# Designing a nanobody against Thiomonas UPF0125 protein CB2_100184

The target, UPF0125 protein CB2_100184 from Thiomonas: MGRVEAVVGRVNIAVFYAPERGEPDLRRLALPTGATVGQALQASGMLSAHPELTWIDILYGIDGQRVTLQQVLQDGDRIDLCRPLQVDPMTARRLRAAASKPRR

The starting nanobody, numbered sequentially along its chain: EVQLVESGGGVVQPGGSLRLSCAASGFTISNYLLYWYRQAAGIERELIASILDDGSTYYVDSVKGRFTISRDNSENTMYLQMNSLRAEDTGLYYCAALSLYSSRSSLYWGQGTLVTVSS

Predicted starting complex, target first:
């Protein structure tokens, strides 16, 4: 009779991108605990699906806060890939300001 | 300044092998996600392989099992070992990098190295 150790948890997260043309793209992923925004970006396939992400400066945000690719994800996080033209001036200022503050 | 310089491209027969190198300067690759893209004539660049900061790798189906991406942080260089090459692998190969500390999606790009697979 074996004991199951606390399973290395997984976080359920989403990656969202609304391209200038076409339908919004929301992708849900289950990743190991400790996964980062960069790992979610790779696992989501967004760079392949939306090549413009490789050459335009899209902002990464979680809960209205600007994040970096090193940011560790929490269960339930949604990573927003924000085109500059789709981010109003107040949201953009908030995202830039929040990037200097650590999450929890 | 940030630079990526690819090398190792050339002409090879089908079934042959090549090893591409991507030497970085102006930054330390250990702090980056690293990618190989290729572009065949008349087609947009496609991502073919990536290696994350934790060493995990990803490949598109068309190269899986034939290509191996790797990084050597001590030499500040990324590699792509390409085996069992096919005519459809012909194209311009680019390395690319994305900073872990960036809050933006744009990649740094190399200039590309040409691979031609022809009989």
């Amino acid at each position: 009779m074996g004991r199951v150790e606390a399973v290395v948890g997984r976080v359920n997260i989403a990656v969202f991108y609304a391209p200038e043309r076409g339908e919004p793209d929301l992708r849900r992923l289950a990743l190991p605990t400790g996964a980062t925004v960069g790992q979610a970006l790779q696992a989501s396939g967004m760079l392949s699906a939306h090549p413009e992400l490789t050459w335009i400066d899209i902002l990464y945000g979680i809960d209205g806060q600007r994040v970096t690719l090193q940011q560790v994800l929490q269960d339930g996080d949604r990573i927003d890939l924000c085109r500059p033209l789709q981010v109003d001036p107040m949201t953009a200022r908030r995202l830039r300001a929040a990037a200097s503050k650590p999450r929890r | 300044e940030v630079q990526l310089v690819e090398s190792g491209g050339g002409v090879v027969q089908p079934g042959g092998s090549l090893r591409l190198s991507c030497a970085a300067s102006g930054f330390t690759i250990s702090n980056y996600l690293l990618y190989w893209y290729r572009q065949a004539a008349g087609i947009e660049r496609e991502l073919i392989a990536s290696i994350l900061d934790d060493g995990s790798t990803y490949y598109v189906d068309s190269v899986k099992g034939r290509f191996t991406i790797s990084r050597d942080n001590s030499e500040n260089t990324m590699y792509l070992q390409m085996n069992s090459l096919r005519a459809e692998d012909t194209g311009l190969y680019y390395c690319a990098a994305l900073s872990l500390y960036s809050s933006r999606s744009s990649l740094y790009w190399g200039q590309g190295t040409l691979v031609t697979v022809s009989s």

All structures here are computed, so every effect on binding is a prediction rather than a measurement.

1. What happens with D54Y, when the binder's Asp54 in CDR2 is hydrogen-bonded to the target's Gln39? Computed binding drops sharply, and the starting design remains the current lead. No reliable complex emerges, but a bulky tyrosine probably cannot reproduce the bond made by the short carboxylate.

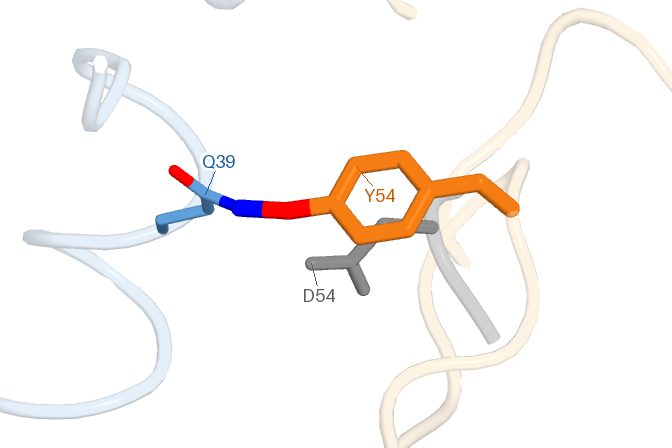
D54Y beside target Gln39, with the old side chain gray, the new one orange and the target residue blue. Each close-up shows one of several predicted models, with close polar atoms joined by dashes; a bond that most other predictions lack is treated as absent in the text.

2. The binder's Ser50, also in CDR2, hydrogen-bonds to target Gln42, so how does S50K fare? The design is predicted to bind far more weakly and is set aside. Its placement on the target is uncertain. Lysine can donate hydrogen bonds too, but may be too long for the space serine occupies.

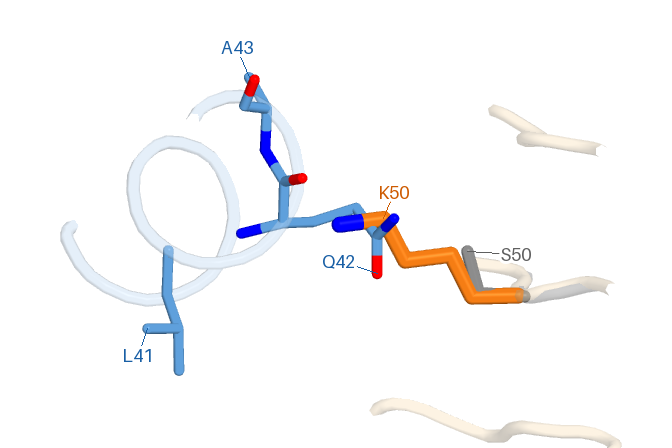
S50K, overlaid on the earlier pose, with target Leu41, Gln42 and Ala43.

3. In CDR3, the binder's Ser103 makes a backbone hydrogen bond with target Tyr60, and both rests against and hydrogen-bonds to target Arg66. What does S103V do? Predicted affinity rises greatly, and this design becomes the current lead. Val103 gives up both bonds and lies against target Arg66 and Val67. Its neighbors adjust: binder Arg104 loses a bond to target Tyr60 and reaches target Pro84, while binder Ser105 trades bonds to the backbone of target Leu53 and Ile56 for one to Tyr60. Valine's branched, nonpolar side chain plausibly suits Val67 and the hydrocarbon stem of Arg66, though the loop's rearranged contacts may also contribute.

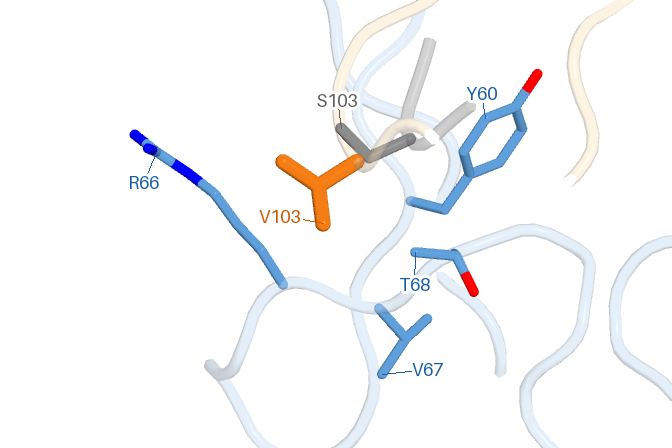
S103V with target Tyr60, Arg66, Val67 and Thr68.

4. What about S105Y, where the binder's serine now pairs backbone to backbone with target Ile58 and hydrogen-bonds to target Tyr60? Computed binding goes far down, so the serine stays. The variant has no dependable pose. A likely explanation is that this stretch of CDR3 runs too close to the target to accommodate a ring.

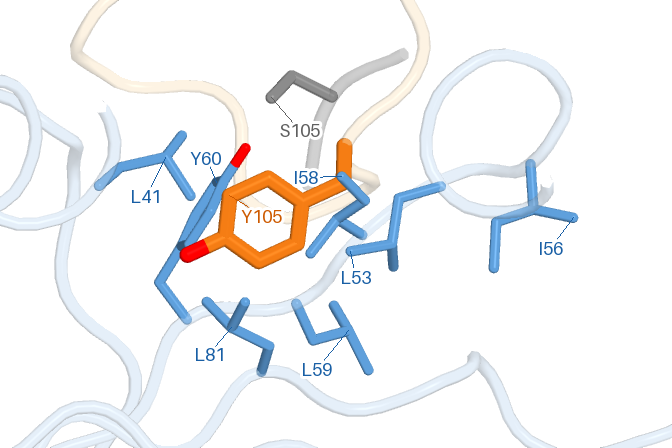
S105Y, overlaid on the earlier pose, with target residues including Leu53, Ile56, Ile58 and Tyr60.

5. The binder's Tyr35 in CDR1 leans on target Leu47. What follows when Y35H exchanges one ring for another? Predicted affinity falls steeply, and the change is dropped. The modelled complex is too uncertain to show new contacts, but the smaller, more polar histidine may cover the leucine less well.

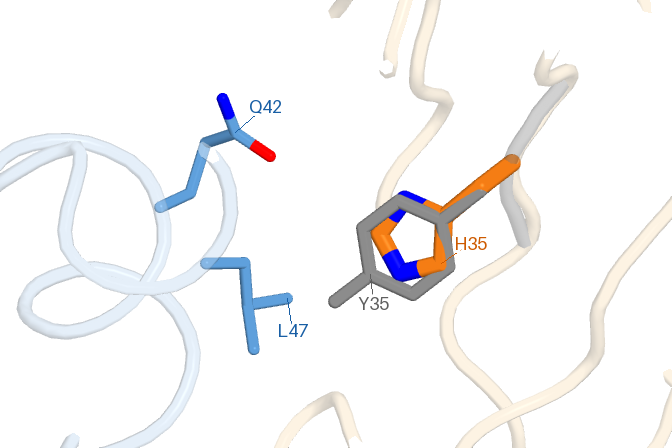
Y35H, overlaid on the earlier pose, with target Gln42 and Leu47.

6. How does L107F turn out, given that the binder's Leu107 in CDR3 only grazes target Leu53 and Thr54 in the current lead? This design is predicted to bind more tightly, and Phe107 is carried forward with Val103. The ring settles against target Leu47 and Thr54, although binder Ser106 loses its hydrogen bond to target Asp57. The larger side chain seems to reach a partly nonpolar surface that leucine leaves uncovered.

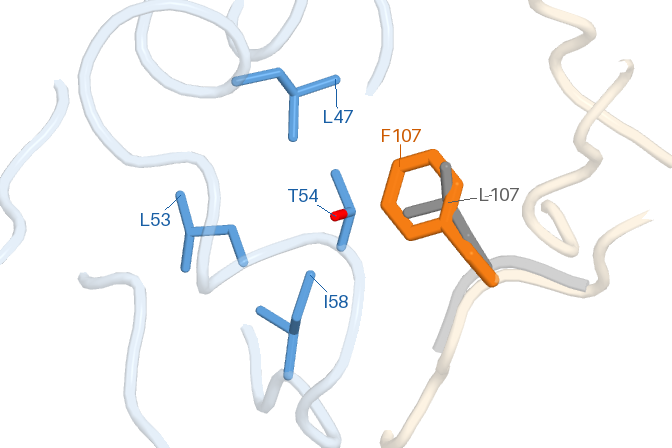
L107F with target Leu47, Leu53, Thr54 and Ile58.

7. The binder's Leu100 in CDR3 forms backbone hydrogen bonds with target Leu69 and Gln70, and also rests against Gln70. Which way does L100S move things? Computed binding goes up, making this the current lead. Ser100 keeps the backbone bonds and adds a hydrogen bond to Gln70, as does binder Asn31. Farther along, binder Ser106 now contacts target Asp57, and binder Phe107 meets target Leu53. A small hydroxyl group probably suits the glutamine's polar amide better than leucine does.

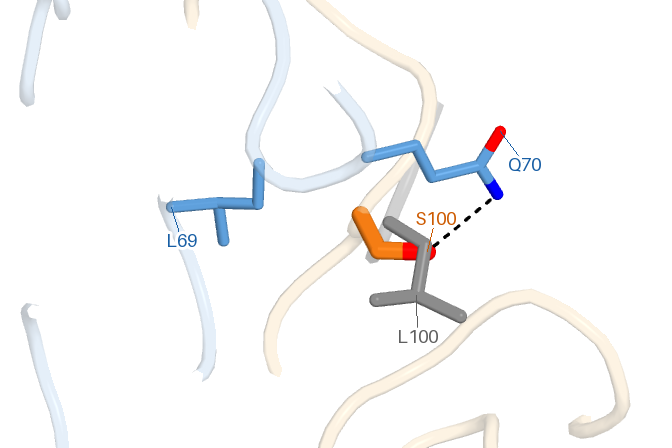
L100S with target Leu69 and Gln70.

8. What does L52H bring to CDR2, where the binder's Leu52 lies against target Gln39 and Gln42? Predicted binding is much weaker, and the current lead stands. No trustworthy pose is found. Although both neighbors are glutamines, the leucine may be fitting against their hydrocarbon portions, which a flat, polar ring would match poorly.

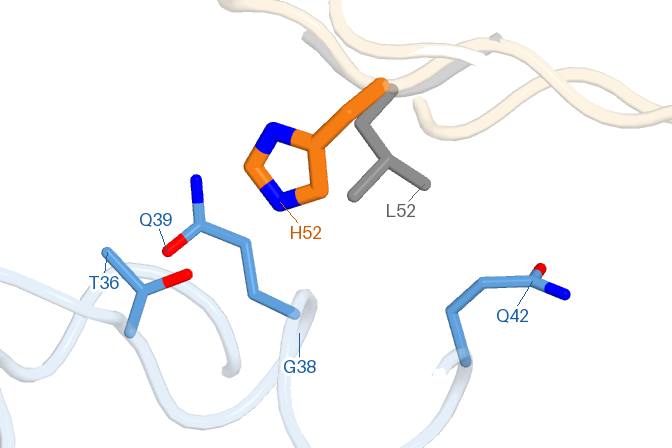
L52H, overlaid on the earlier pose, with target Thr36, Gly38, Gln39 and Gln42.

9. The binder's Tyr101 in CDR3 just brushes target Thr68 and Gln70. What happens when Y101F removes its hydroxyl? Predicted affinity is essentially unchanged, and tyrosine is kept. Phenylalanine makes the same faint contacts, which suggests that the hydroxyl contributes little.

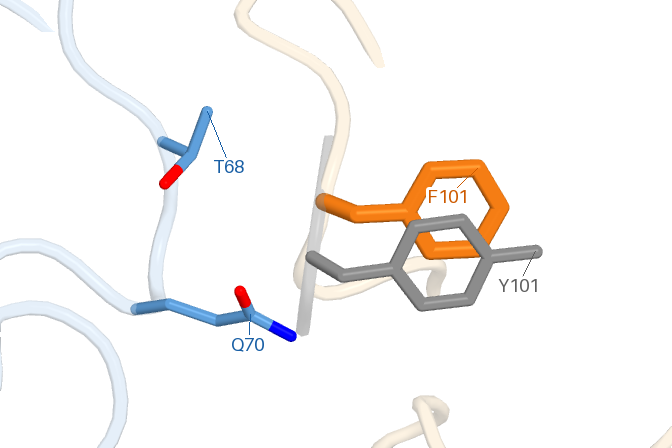
Y101F with target Thr68 and Gln70.

10. And L52F, which puts a nonpolar ring where the binder's leucine meets target Gln39 and Gln42? There is a large fall in predicted affinity, so Leu52 stays. Phe52 touches both glutamines and target Gly38 as well, but two hydrogen bonds disappear: binder Asp54 to target Gln39, and binder Asn31 to target Gln70. The ring may nudge the binder out of register. Taken with histidine, this points to shape mattering here beyond polarity alone.

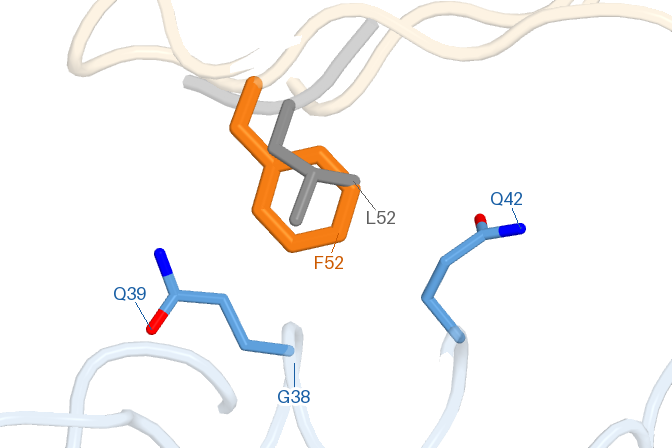
L52F with target Gly38, Gln39 and Gln42.

11. The binder's Ser99 in CDR3 hardly reaches target Leu69, so what comes of the much larger side chain in S99W? The design is predicted to bind far more weakly and is discarded. It has no well-defined pose, and serine's slight contact does not explain the loss. Perhaps tryptophan distorts the loop next to the backbone bonds of binder Ser100.

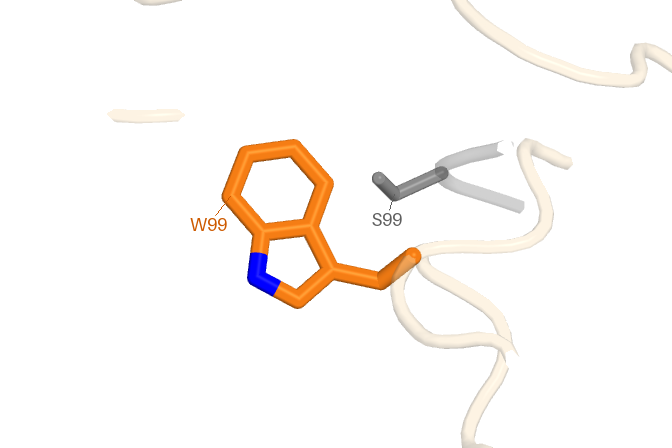
S99W, overlaid on the earlier pose, with no target residue near enough to be drawn.

12. What if D54R reverses the charge of the binder's aspartate that hydrogen-bonds to target Gln39? Computed binding goes down heavily, and Asp54 is retained. Arginine's contacts cannot be read with confidence. Since neutral tyrosine also fares badly, the common cause may be replacing a short hydrogen-bond acceptor with something large.

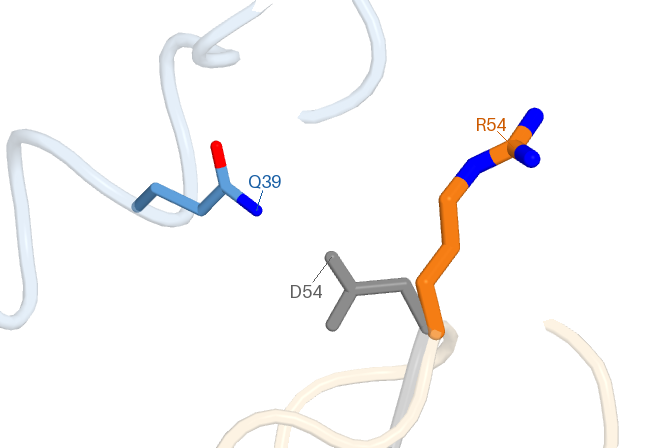
D54R, overlaid on the earlier pose, with target Gln39.

13. How does the binder respond to Y101L, which removes the ring that skims target Thr68 and Gln70? Computed binding holds about level, and the change is not adopted. Leu101 and binder Ser100 now sit against Gln70, and binder Asp53 gains a hydrogen bond to it. These extra contacts bring no clear predicted benefit, and position 101 appears tolerant.

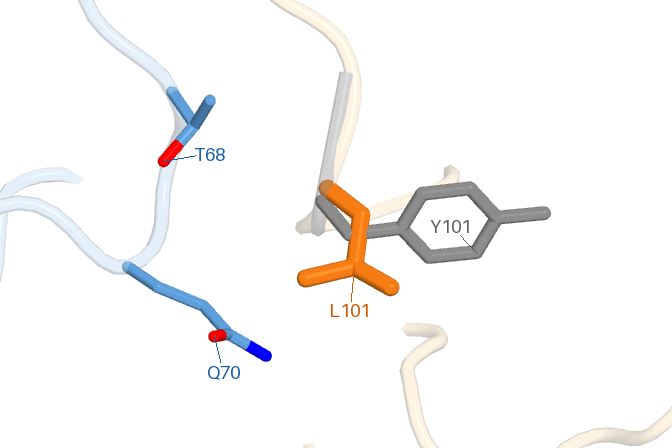
Y101L, with the earlier binder overlaid on the new pose, beside target Thr68 and Gln70.

14. The binder's Ser100 has backbone bonds with target Leu69 and Gln70, plus a further hydrogen bond to Gln70. What is the effect of S100Y? Predicted affinity falls a long way, leaving the current lead in place. Tyr100 lies against both residues but makes none of those bonds. Binder Asn31 also loses its bond to Gln70, and binder Leu33 shifts from target Leu69 to Gly38. The ring probably holds the two backbones apart, whereas serine and leucine both let them pair.

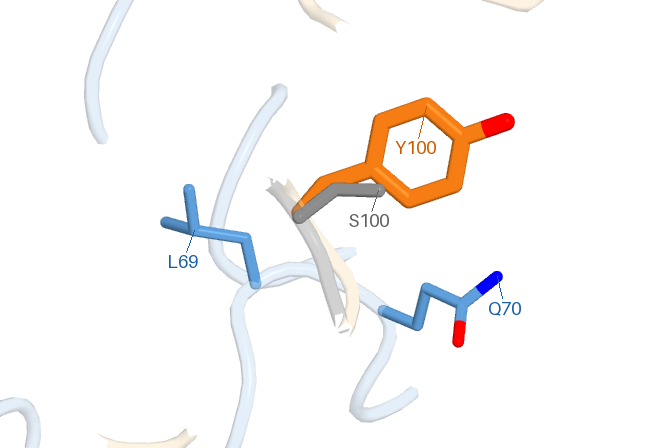
S100Y with target Leu69 and Gln70.

15. Where does L52K lead, with a flexible, charged chain replacing the binder's leucine against target Gln39 and Gln42? Much weaker binding is predicted, and the change is rejected. No convincing complex results. With histidine, phenylalanine and lysine all disfavored, the site appears to need leucine's compact, nonpolar shape.

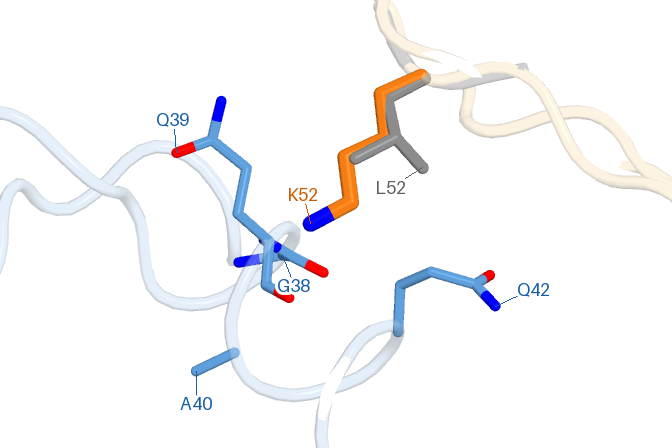
L52K, overlaid on the earlier pose, with target Gly38, Gln39, Ala40 and Gln42.

16. The binder's Ser106 in CDR3 rests on target Asp57, so what does S106H do? Predicted affinity scarcely moves, and serine remains. His106 keeps the contact and adds a hydrogen bond to Asp57. That bond may only repay the cost of taking both polar groups away from water.

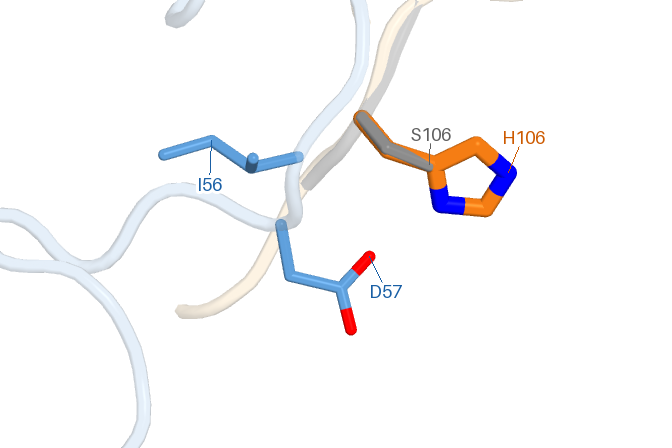
S106H with target Ile56 and Asp57.

17. What about S102Q in CDR3, where the binder's serine makes only glancing contact with target Tyr60, Val67, Thr68 and Leu69? Computed binding stays much the same, and the current lead is kept. Glutamine touches the same residues just as lightly, so its extra length probably finds no partner.

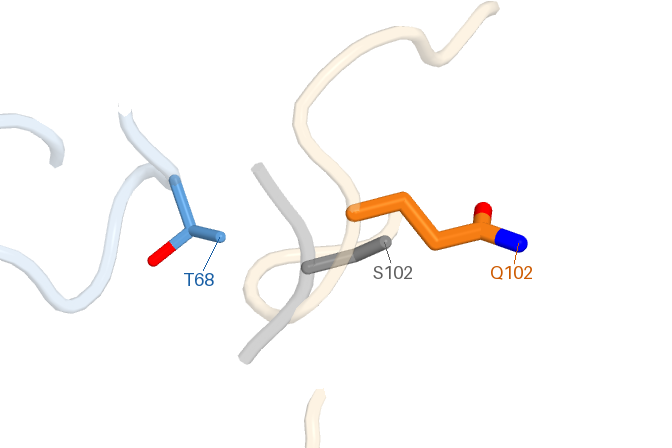
S102Q with target Thr68.

The best design overall is design 7, which combines S103V, L107F and L100S. Its interface is modelled with confidence, and it is predicted to bind far more tightly than the starting nanobody.

Its sequence is: EVQLVESGGGVVQPGGSLRLSCAASGFTISNYLLYWYRQAAGIERELIASILDDGSTYYVDSVKGRFTISRDNSENTMYLQMNSLRAEDTGLYYCAALSSYSVRSSFYWGQGTLVTVSS

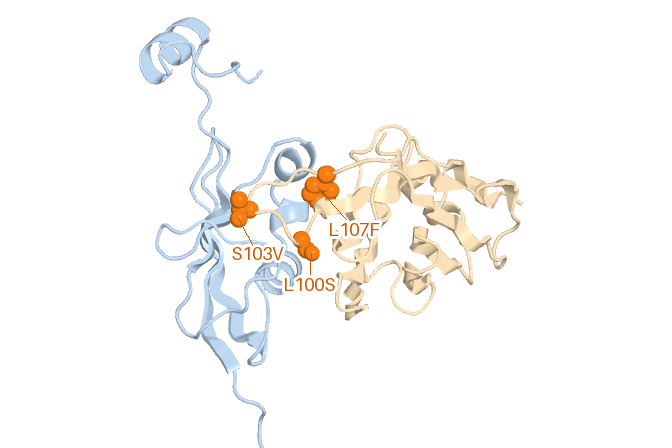
The whole final complex, with the target pale blue, the binder pale orange and the side chains that differ from the start as orange spheres.

What, then, does this target want from a binder? The predictions favor a CDR3 that pairs with the target's backbone through small residues: Ser100 at target Leu69 and Gln70, and Ser105 at target Ile58. Alongside these they favor nonpolar packing, with valine at binder position 103 against target Arg66 and Val67, and phenylalanine at 107 against target Leu47, Leu53 and Thr54. In CDR1, tyrosine is preferred to histidine at position 35, also beside Leu47. In CDR2, a small polar Ser50, a branched nonpolar Leu52 and a short acidic Asp54 suit target Gln39 and Gln42.

The predictions argue against large rings at binder positions 99, 100 and 105, against rings or long positive side chains at 52 and 54, and against lysine at 50. Positions 101, 102 and 106 tolerate the changes tried, but even added contacts there leave predicted affinity about where it is.